A binder at this site had to satisfy several kinds of chemistry at once: a loop with exposed backbone groups, helical surfaces bearing nonpolar side chains, and glutamates and lysines scattered among them. The target was a predicted 3'-5' exonuclease PolB-like domain-containing protein from a Deltaproteobacteria bacterium, and the binder was a 115-residue nanobody.

Target sequence: MKIFFFDIETVPTEQSLRDSGVIGAQILLDEAEIIKKLSLSAATARILCLGYAIEPQPDSPVEILQGEETEIIRSFWKLAADCHLFVGHNILDFDLRFIYQRSIIHQIKPSREIPFTRFRNNPIYDTMHEWSKWGREHASLDLLARALGIPSPKEGLDGSKVYPYYCAGKLPDICDYCKRDVETVRQVYRRLTFAKQSSQSLIV

Starting nanobody: QLQLVESGGGLVQAGGSMRLSCAASRNSPVWWAGWHRQAPGKQRELVAKIIGRYANYADSVKGRFTISRDNTKNTVYLQMNSLKVEDTAVYYCAAISLETLRAYWGQGTQVTVSS

Structure prediction before any mutation:
């Protein structure tokens, strides 16, 4: 069974920044809130980077895809082609949906069909929904990790800060946070599924 | 929180040049920065802003003023060339903190352009 752990970071597209007036001659009072909203929609935002790890190699390092969005998407679908399970936090409602929507926009054919079925954990295992048992209260990845005694990313990056960090020249930091989140998701998944330890203990 | 320290204002003759600086607190990096001005009896207006690599200017200063930033010094500059009497105003630096995403203002610096 091949398991694909992943997470994405997004930023507004240049066109959406122009259309909203964030860049251009317009004067805006709450540019931070506009940017946050733009970053949440595949119609107005793009993938800045994608972190992933693929098992059955239990201690596989977390990798990062960055650069041209079309190449990130093509690489994602190449890697996904023979994976059986897709794991992440809120990926049903955001990350995987976002990738599919950006694939449509770029006319990049997905390598496979992944059904977006609610109330199921295969082929999409969403750690947020599996923790809540599809209830109303949703824990952030950071909160869930702390509740489970998993070392939390103490320098975690709030999604609302991704574009500000990008503007400040901190792309390497964004990529590092993305990788840390993928590792945290992997550890959370192990706890939620009562998985046996690999050939090596998970150590943080 | 974020502290902004402005410098560089003063008296200059029309046609002259002047550079304003706005130093943000060393441990409070910024991602949005801009300069506003308020002339006597007028409302405060945005003069220039910089977000990442994008700079925008009010029409009245386009081609004469240049905003820039030095991320290593956490400082934003406004280079003002070909100054006109109507550029006389109090100039205010504003910035949005990377950590809080809130806007902060400097105390203002007077620029006076004499004919």
């Amino acid at each position: 069974m091949k398991i694909f752990f992943f997470d994405i970071e997004t930023v507004p597209t240049e066109q959406s920044l122009r259309d909203s007036g964030v860049i251009g001659a317009q004067i805006l009072l709450d540019e931070a809130e506009i940017i946050k909203k733009l970053s949440l929609s595949a119609a107005t935002a793009r993938i800045l980077c994608l972190g992933y790890a693929i098992e059955p190699q239990p201690d596989s390092p977390v990798e990062i895809l960055q650069g041209e969005e079309t190449e990130i998407i093509r690489s994602f679908w190449k890697l996904a082609a023979d994976c059986h399970l897709f794991v992440g936090h809120n990926i049903l409602d955001f990350d995987l949906r976002f990738i599919y929507q950006r694939s449509i926009i770029h006319q990049i054919k997905p390598s496979r069909e992944i059904p977006f079925t609610r109330f199921r954990n295969n082929p999409i295992y969403d750690t947020m929904h599996e923790w809540s048992k599809w209830g109303r209260e949703h824990a952030s990845l950071d909160l869930l990790a702390r509740a489970l005694g998993i070392p939390s990313p103490k320098e975690g990056l709030d999604g609302s800060k991704v574009y500000p960090y990008y503007c400040a020249g901190k792309l390497p930091d964004i990529c590092d946070y993305c990788k840390r989140d993928v590792e945290t998701v992997r550890q959370v998944y192990r706890r939620l599924t009562f998985a046996k330890q690999s050939s090596q203990s998970l150590i943080v | 929180q974020l502290q902004l320290v402005e410098s560089g204002g003063g008296l200059v003759q029309a046609g002259g040049s002047m550079r304003l600086s706005c130093a943000a607190s060393r441990n409070s990096p910024v991602w949005w920065a801009g300069w506003h001005r308020q002339a006597p009896g007028k409302q405060r207006e945005l003069v220039a802003k910089i977000i990442g690599r994008y700079a925008n200017y009010a029409d009245s200063v386009k081609g004469r003023f240049t905003i820039s930033r030095d991320n290593t010094k956490n400082t934003v500059y406004l280079q003002m060339n070909s100054l006109k009497v109507e550029d006389t105003a109090v100039y205010y630096c504003a910035a949005i903190s990377l950590e809080t995403l809130r806007a902060y203002w400097g105390q203002g610096t007077q620029v006076t352009v004499s004919s």

All structures and outcomes described here were computed, and none was measured in an experiment. Each mutant was built on the running best, initially the starting nanobody, and ranked against it. Residues are numbered sequentially along each chain, not by an antibody scheme.

## Mutant 1: N56Y

Binder N56, in CDR2, lay against target G24 and hydrogen-bonded to its backbone. The predicted effect of N56Y on binding was about neutral, and the running best stood. Tyrosine gave up the hydrogen bond but covered both G24 and A25 of the target loop, so added surface may have offset the lost polar contact.

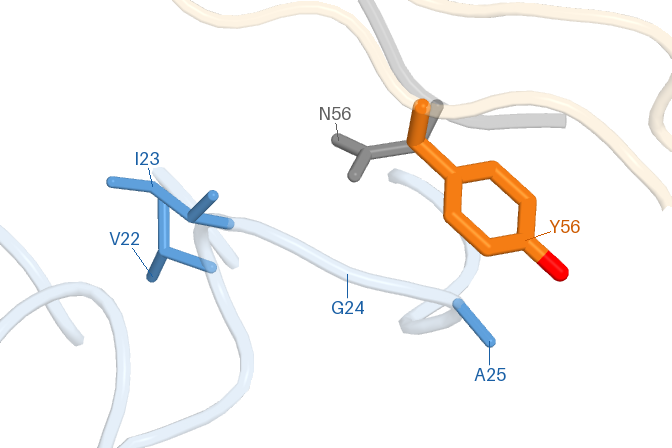
N56Y beside target V22 through A25, with the old side chain gray, the new one orange and target residues blue. In every panel, a dashed line is a polar contact in that particular model; the text follows the consensus of the predictions, so the two can differ.

## Mutant 2: L98D

Binder L98, in CDR3, rested on target P164, Y165 and K170. For the L98D variant, predicted binding deteriorated. No reliable pose emerged, but a carboxylate would plausibly be costly to strip of water against proline and tyrosine rings.

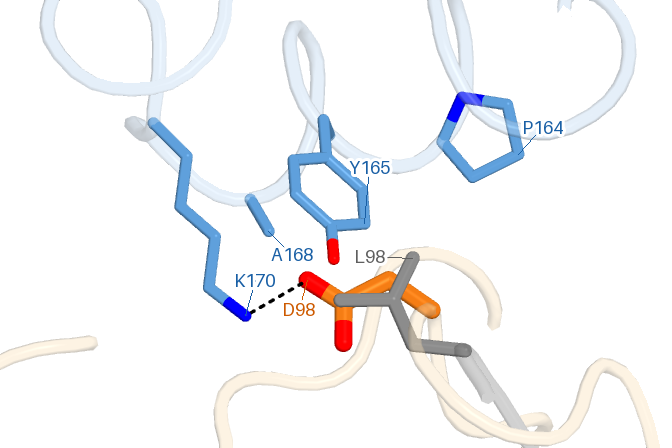
L98D with target P164, Y165, A168 and K170.

## Mutant 3: W32R/G52T

Binder W32, in CDR1, donated a hydrogen bond to target E31, while G52, in CDR2, only grazed target C167. The W32R/G52T variant showed reduced binding in the prediction. The complex could not be modelled with confidence, and neither swap could be blamed alone.

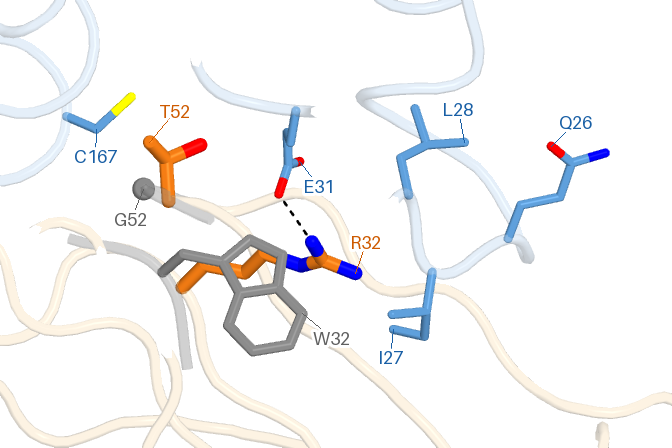
W32R/G52T with target Q26, I27, L28, E31 and C167.

## Mutant 4: Y54K

Binder Y54, in CDR2, leaned on target E14 and I23. Y54K was predicted to hurt binding. Lysine might have been expected to suit the glutamate, but the binder's placement became uncertain, perhaps because a flexible chain could not replace the ring's broad packing surface.

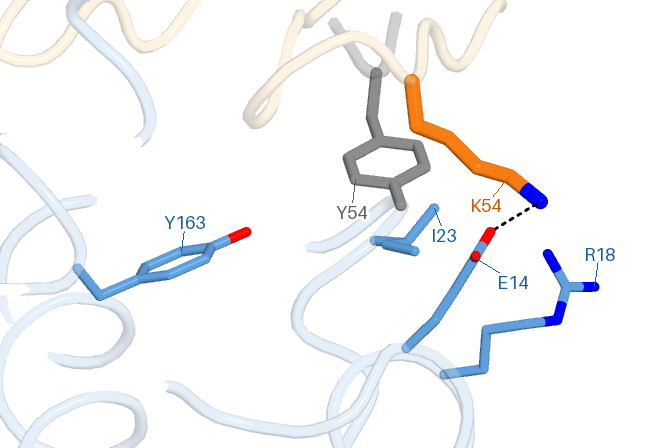
Y54K with target E14, R18, I23 and Y163.

## Mutant 5: N56D/L98A

These swaps involved binder N56, on the backbone of target G24, and binder L98, against target P164, Y165 and K170. Their computed effect on binding was strongly favorable, and the double mutant became the running best.

D56 kept the backbone hydrogen bond and lay along target I23, G24 and A25. A98 still touched target P164 and Y165 but no longer reached K170, and binder Y54 gained a hydrogen bond to target E14. A smaller residue at 98 may have let the binder settle better, although this mutant alone could not apportion the credit.

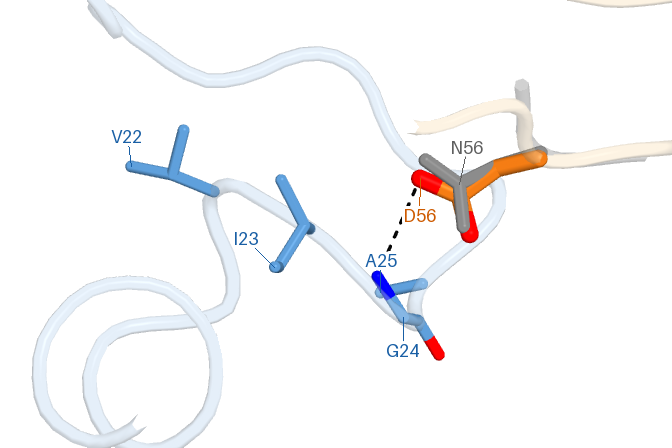
N56D with target V22, I23, G24 and A25.

## Mutant 6: W31H/A98M

Binder W31, in CDR1, sat among target E31, A32, I35, P164 and C167, and binder A98 met target P164 and Y165. For the W31H/A98M variant, predicted binding deteriorated sharply.

The pose shifted: H31 hydrogen-bonded to target E31, M98 moved onto target A32, I35, S160 and P164, and binder W32 lost its hold on target L28 and E31. Methionine appeared to occupy nonpolar surface that the more polar histidine had vacated, but either swap could have driven the rearrangement.

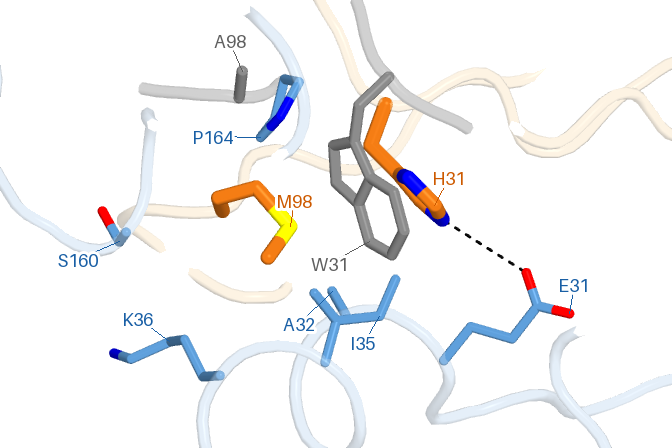
W31H/A98M, with the old binder laid onto the new pose, near target E31, A32, I35, S160 and P164.

## Mutant 7: Y54R

Binder Y54 now hydrogen-bonded to target E14 as well as lying against E14 and I23. The Y54R variant showed greatly reduced predicted binding. Arginine merely brushed target E14, L17, R18 and I23, which suggested that it supplied neither the ring's packing nor its well-placed hydroxyl.

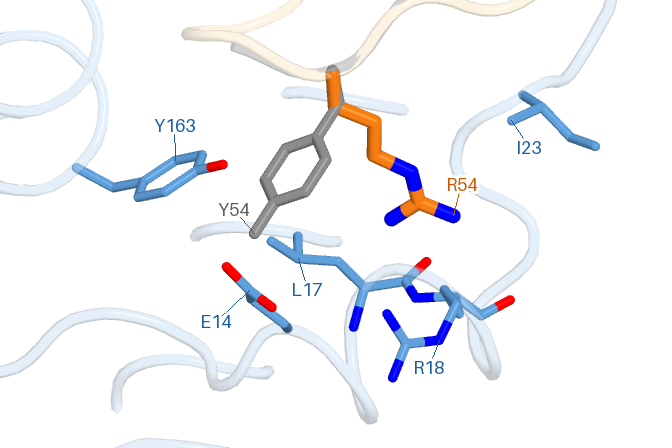
Y54R with target E14, L17, R18 and I23.

## Mutant 8: W31F

The indole of binder W31 spanned target E31, A32 and I35 on one side and P164 and C167 on the other. W31F was predicted to help binding and was carried into the running best.

Phenylalanine kept the nonpolar contacts, left target E31 and reached target Y163. The smaller, purely hydrocarbon ring probably fitted this hydrophobic patch more comfortably.

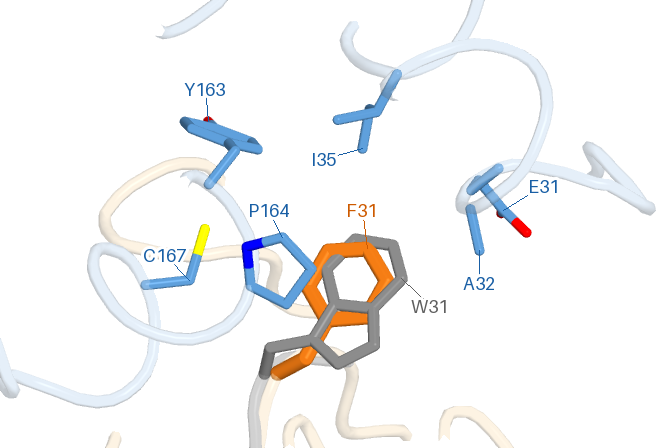
W31F with target E31, A32, I35, Y163, P164 and C167.

## Mutant 9: K49S

Binder K49, in CDR2, formed a salt bridge with target E31 and hydrogen bonds to the backbone of target V22 and A25. The modelled effect of K49S on binding was severely detrimental.

Serine made no lasting contact, and the hydrogen bonds from binder W32 to target E31 and from binder D56 to target G24 also disappeared. Lysine's reach and charge apparently tied the target's loop and helix to the binder, supporting the contacts around it.

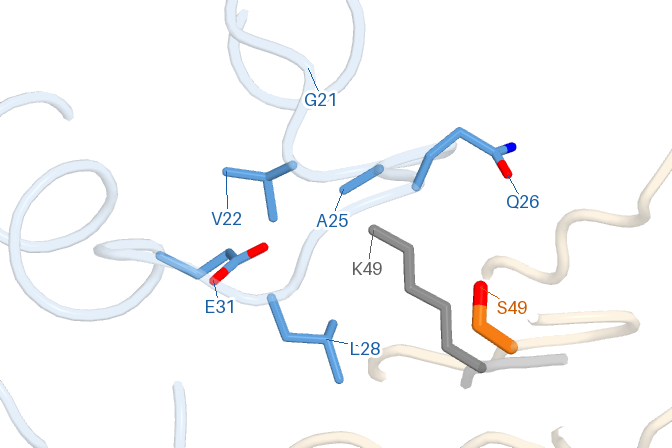
K49S with target V22, A25, Q26 and E31.

## Mutant 10: F31W/Y54Q

Binder F31 occupied the patch around target I35 and P164, while binder Y54 engaged target E14 and I23. For the F31W/Y54Q variant, computed binding deteriorated greatly.

W31 touched target E31 in place of A32. Q54 stayed on target I23 but hydrogen-bonded to R18 instead of E14. Restoring tryptophan undid an earlier gain, and losing the tyrosine ring probably added to the cost, though Y54Q was not tested alone.

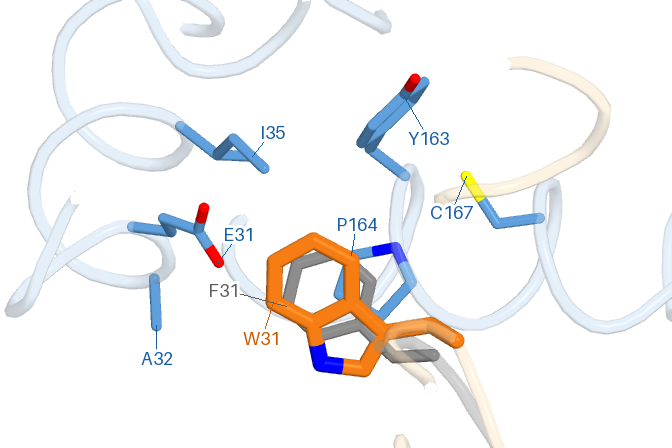
F31W with target E31, A32, I35, Y163, P164 and C167.

## Mutant 11: A103R

Binder A103, in CDR3, had no persistent contact with the target. The A103R variant showed essentially unchanged predicted binding and was not kept. Arginine formed a salt bridge with target E31, but that carboxylate already had binder K49 as a partner, and the new pairing may only have repaid the cost of desolvating and ordering a long side chain.

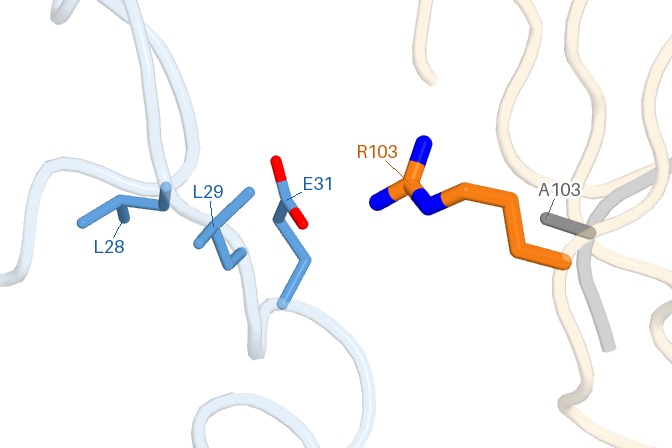
A103R with target L28, L29 and E31.

## Mutant 12: A98L

The methyl group of binder A98 sat against target P164 and Y165. A98L, a return to the starting residue, was predicted to hurt binding badly.

Leucine again reached target K170, while binder D56 lost touch with target A25. Extra bulk here may have kept the binder from seating well elsewhere. This single swap implied that alanine accounted for at least part of the gain from N56D/L98A.

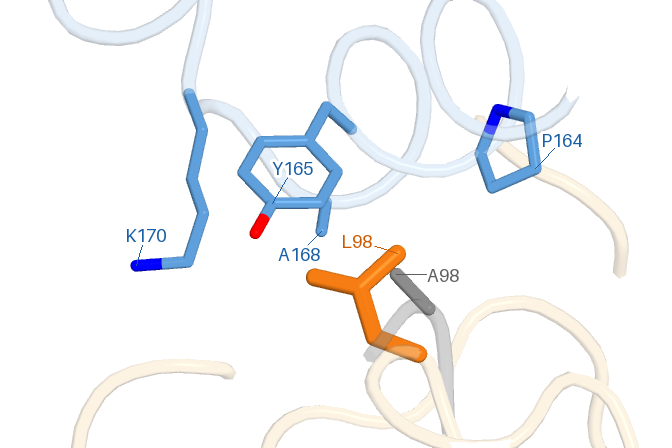
A98L with target P164, Y165, A168 and K170.

## Mutant 13: D56Y

Binder D56 lay on target G24 and A25 and hydrogen-bonded to the G24 backbone. The predicted effect of D56Y on binding was detrimental.

Tyrosine covered the same residues but bonded to the backbone of target A25, which binder K49 relinquished. Since tyrosine had earlier ranked level with asparagine, aspartate seemed the best suited of the three, perhaps as a compact, charged acceptor for a backbone amide. The two comparisons were, however, made in different backgrounds.

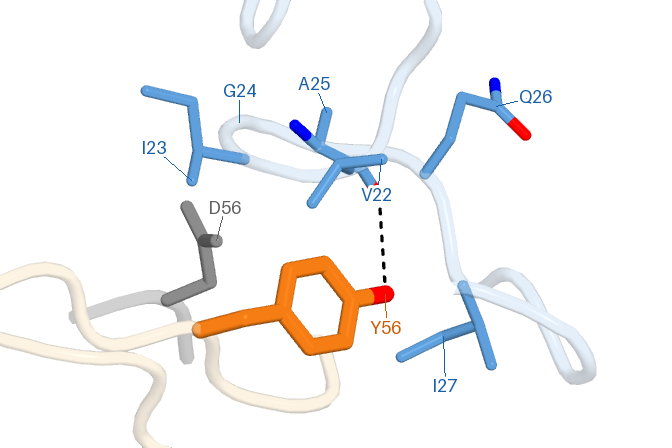
D56Y with the target loop from V22 through I27.

## Mutant 14: E99M

Binder E99, in CDR3, hydrogen-bonded to target K161 through its own backbone. For the E99M variant, modelled binding remained about the same, and glutamate stayed. Methionine preserved that bond and added contact with target Y165, suggesting that the main chain mattered more here than the side chain.

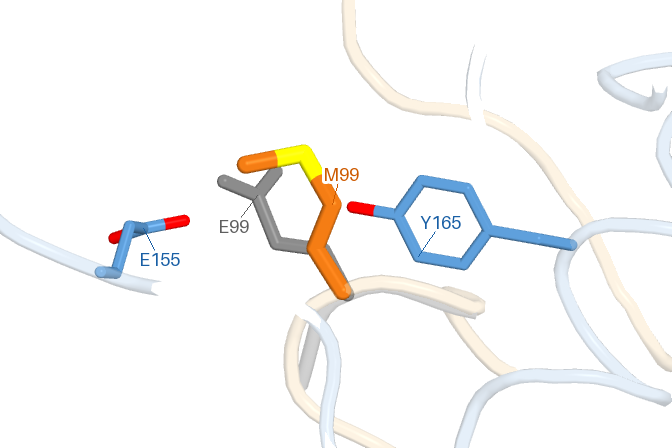
E99M with target E155 and Y165.

## Mutant 15: Y54R

With F31 now in the binder, Y54 still met target I23 and hydrogen-bonded to target E14. In this background the Y54R variant showed much weaker predicted binding.

Arginine formed a salt bridge with target E14 and touched I23, while binder D56 slipped off target A25. These contacts did not readily explain so large a loss, but charge pairing was apparently no substitute for a rigid aromatic ring.

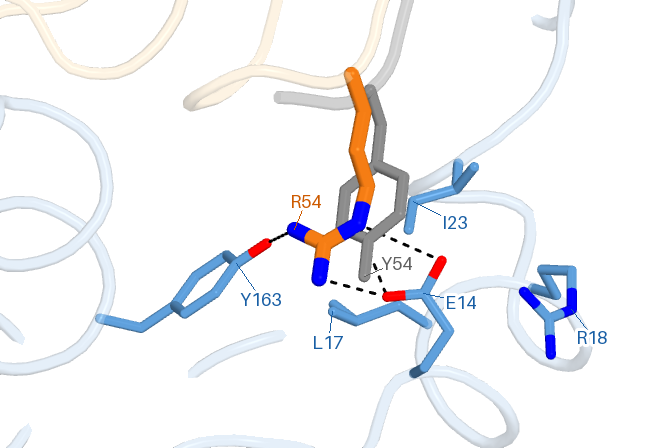
Y54R with target E14, L17, R18, I23 and Y163.

## Mutant 16: G52F

Binder G52 made only glancing contact with target C167. G52F was predicted to hurt binding. The ring lay on target Y166 and C167, and binder N71 gained a hydrogen bond to the C167 backbone, so the contacts offered no explanation. CDR2 may have needed glycine's small size or backbone freedom, which would also fit the result for W32R/G52T.

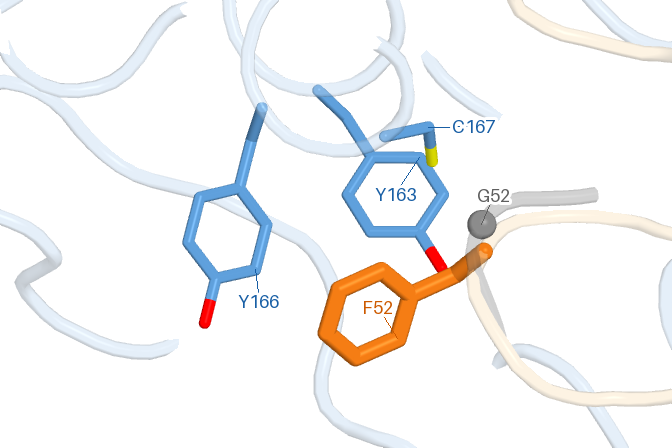
G52F with target Y163, Y166 and C167.

## Mutant 17: W32M

Binder W32 pressed against target E31 and hydrogen-bonded to it. The computed effect of W32M on binding was favorable, and this mutant became the running best.

Methionine stayed against target E31 without the hydrogen bond, and binder N71, in the framework, gained one to the backbone of target C167. A slimmer, flexible, uncharged side chain may have eased the fit, though the contacts alone did not settle the reason.

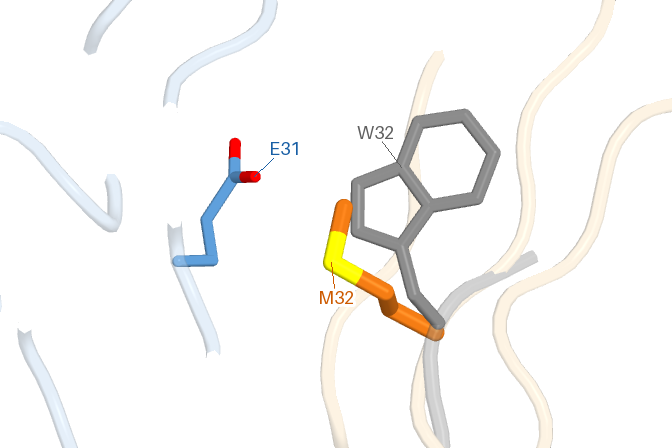
W32M with target E31.

## What the target favored

The best design overall carried W31F/W32M/N56D/L98A. It ranked far above the start, and its interface was predicted with confidence.

Final nanobody: QLQLVESGGGLVQAGGSMRLSCAASRNSPVFMAGWHRQAPGKQRELVAKIIGRYADYADSVKGRFTISRDNTKNTVYLQMNSLKVEDTAVYYCAAISAETLRAYWGQGTQVTVSS

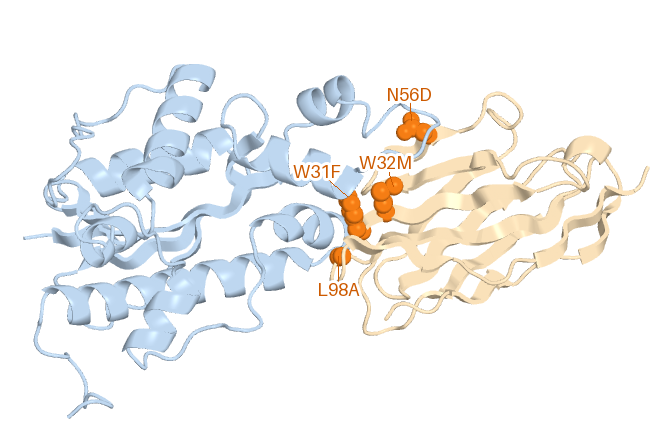
The whole final complex, with the target pale blue, the binder pale orange and the side chains that differ from the start as orange spheres.

Around the target loop, the predictions favored precisely placed polar groups: a lysine at binder position 49 to join the loop backbone to target E31, and an aspartate at 56 against the backbone of target G24. They also favored tyrosine at binder position 54, combining packing on target I23 with a hydrogen bond to target E14.

On the helices, they favored modestly sized nonpolar side chains: binder F31 in the patch formed by target A32, I35, Y163, P164 and C167, binder M32 beside target E31, and binder A98 against target P164 and Y165. Binder positions 99 and 103 tolerated the swaps tried without benefit.

The changes to avoid in the binder, by these predictions, were shortening K49 to serine, trading the Y54 ring for a flexible cation, placing bulk or negative charge at 98, and putting an aromatic ring in place of G52 or D56. An added contact or salt bridge did not by itself improve predicted binding, which seemed to depend more on side chains that let the binder sit against loop and helices together.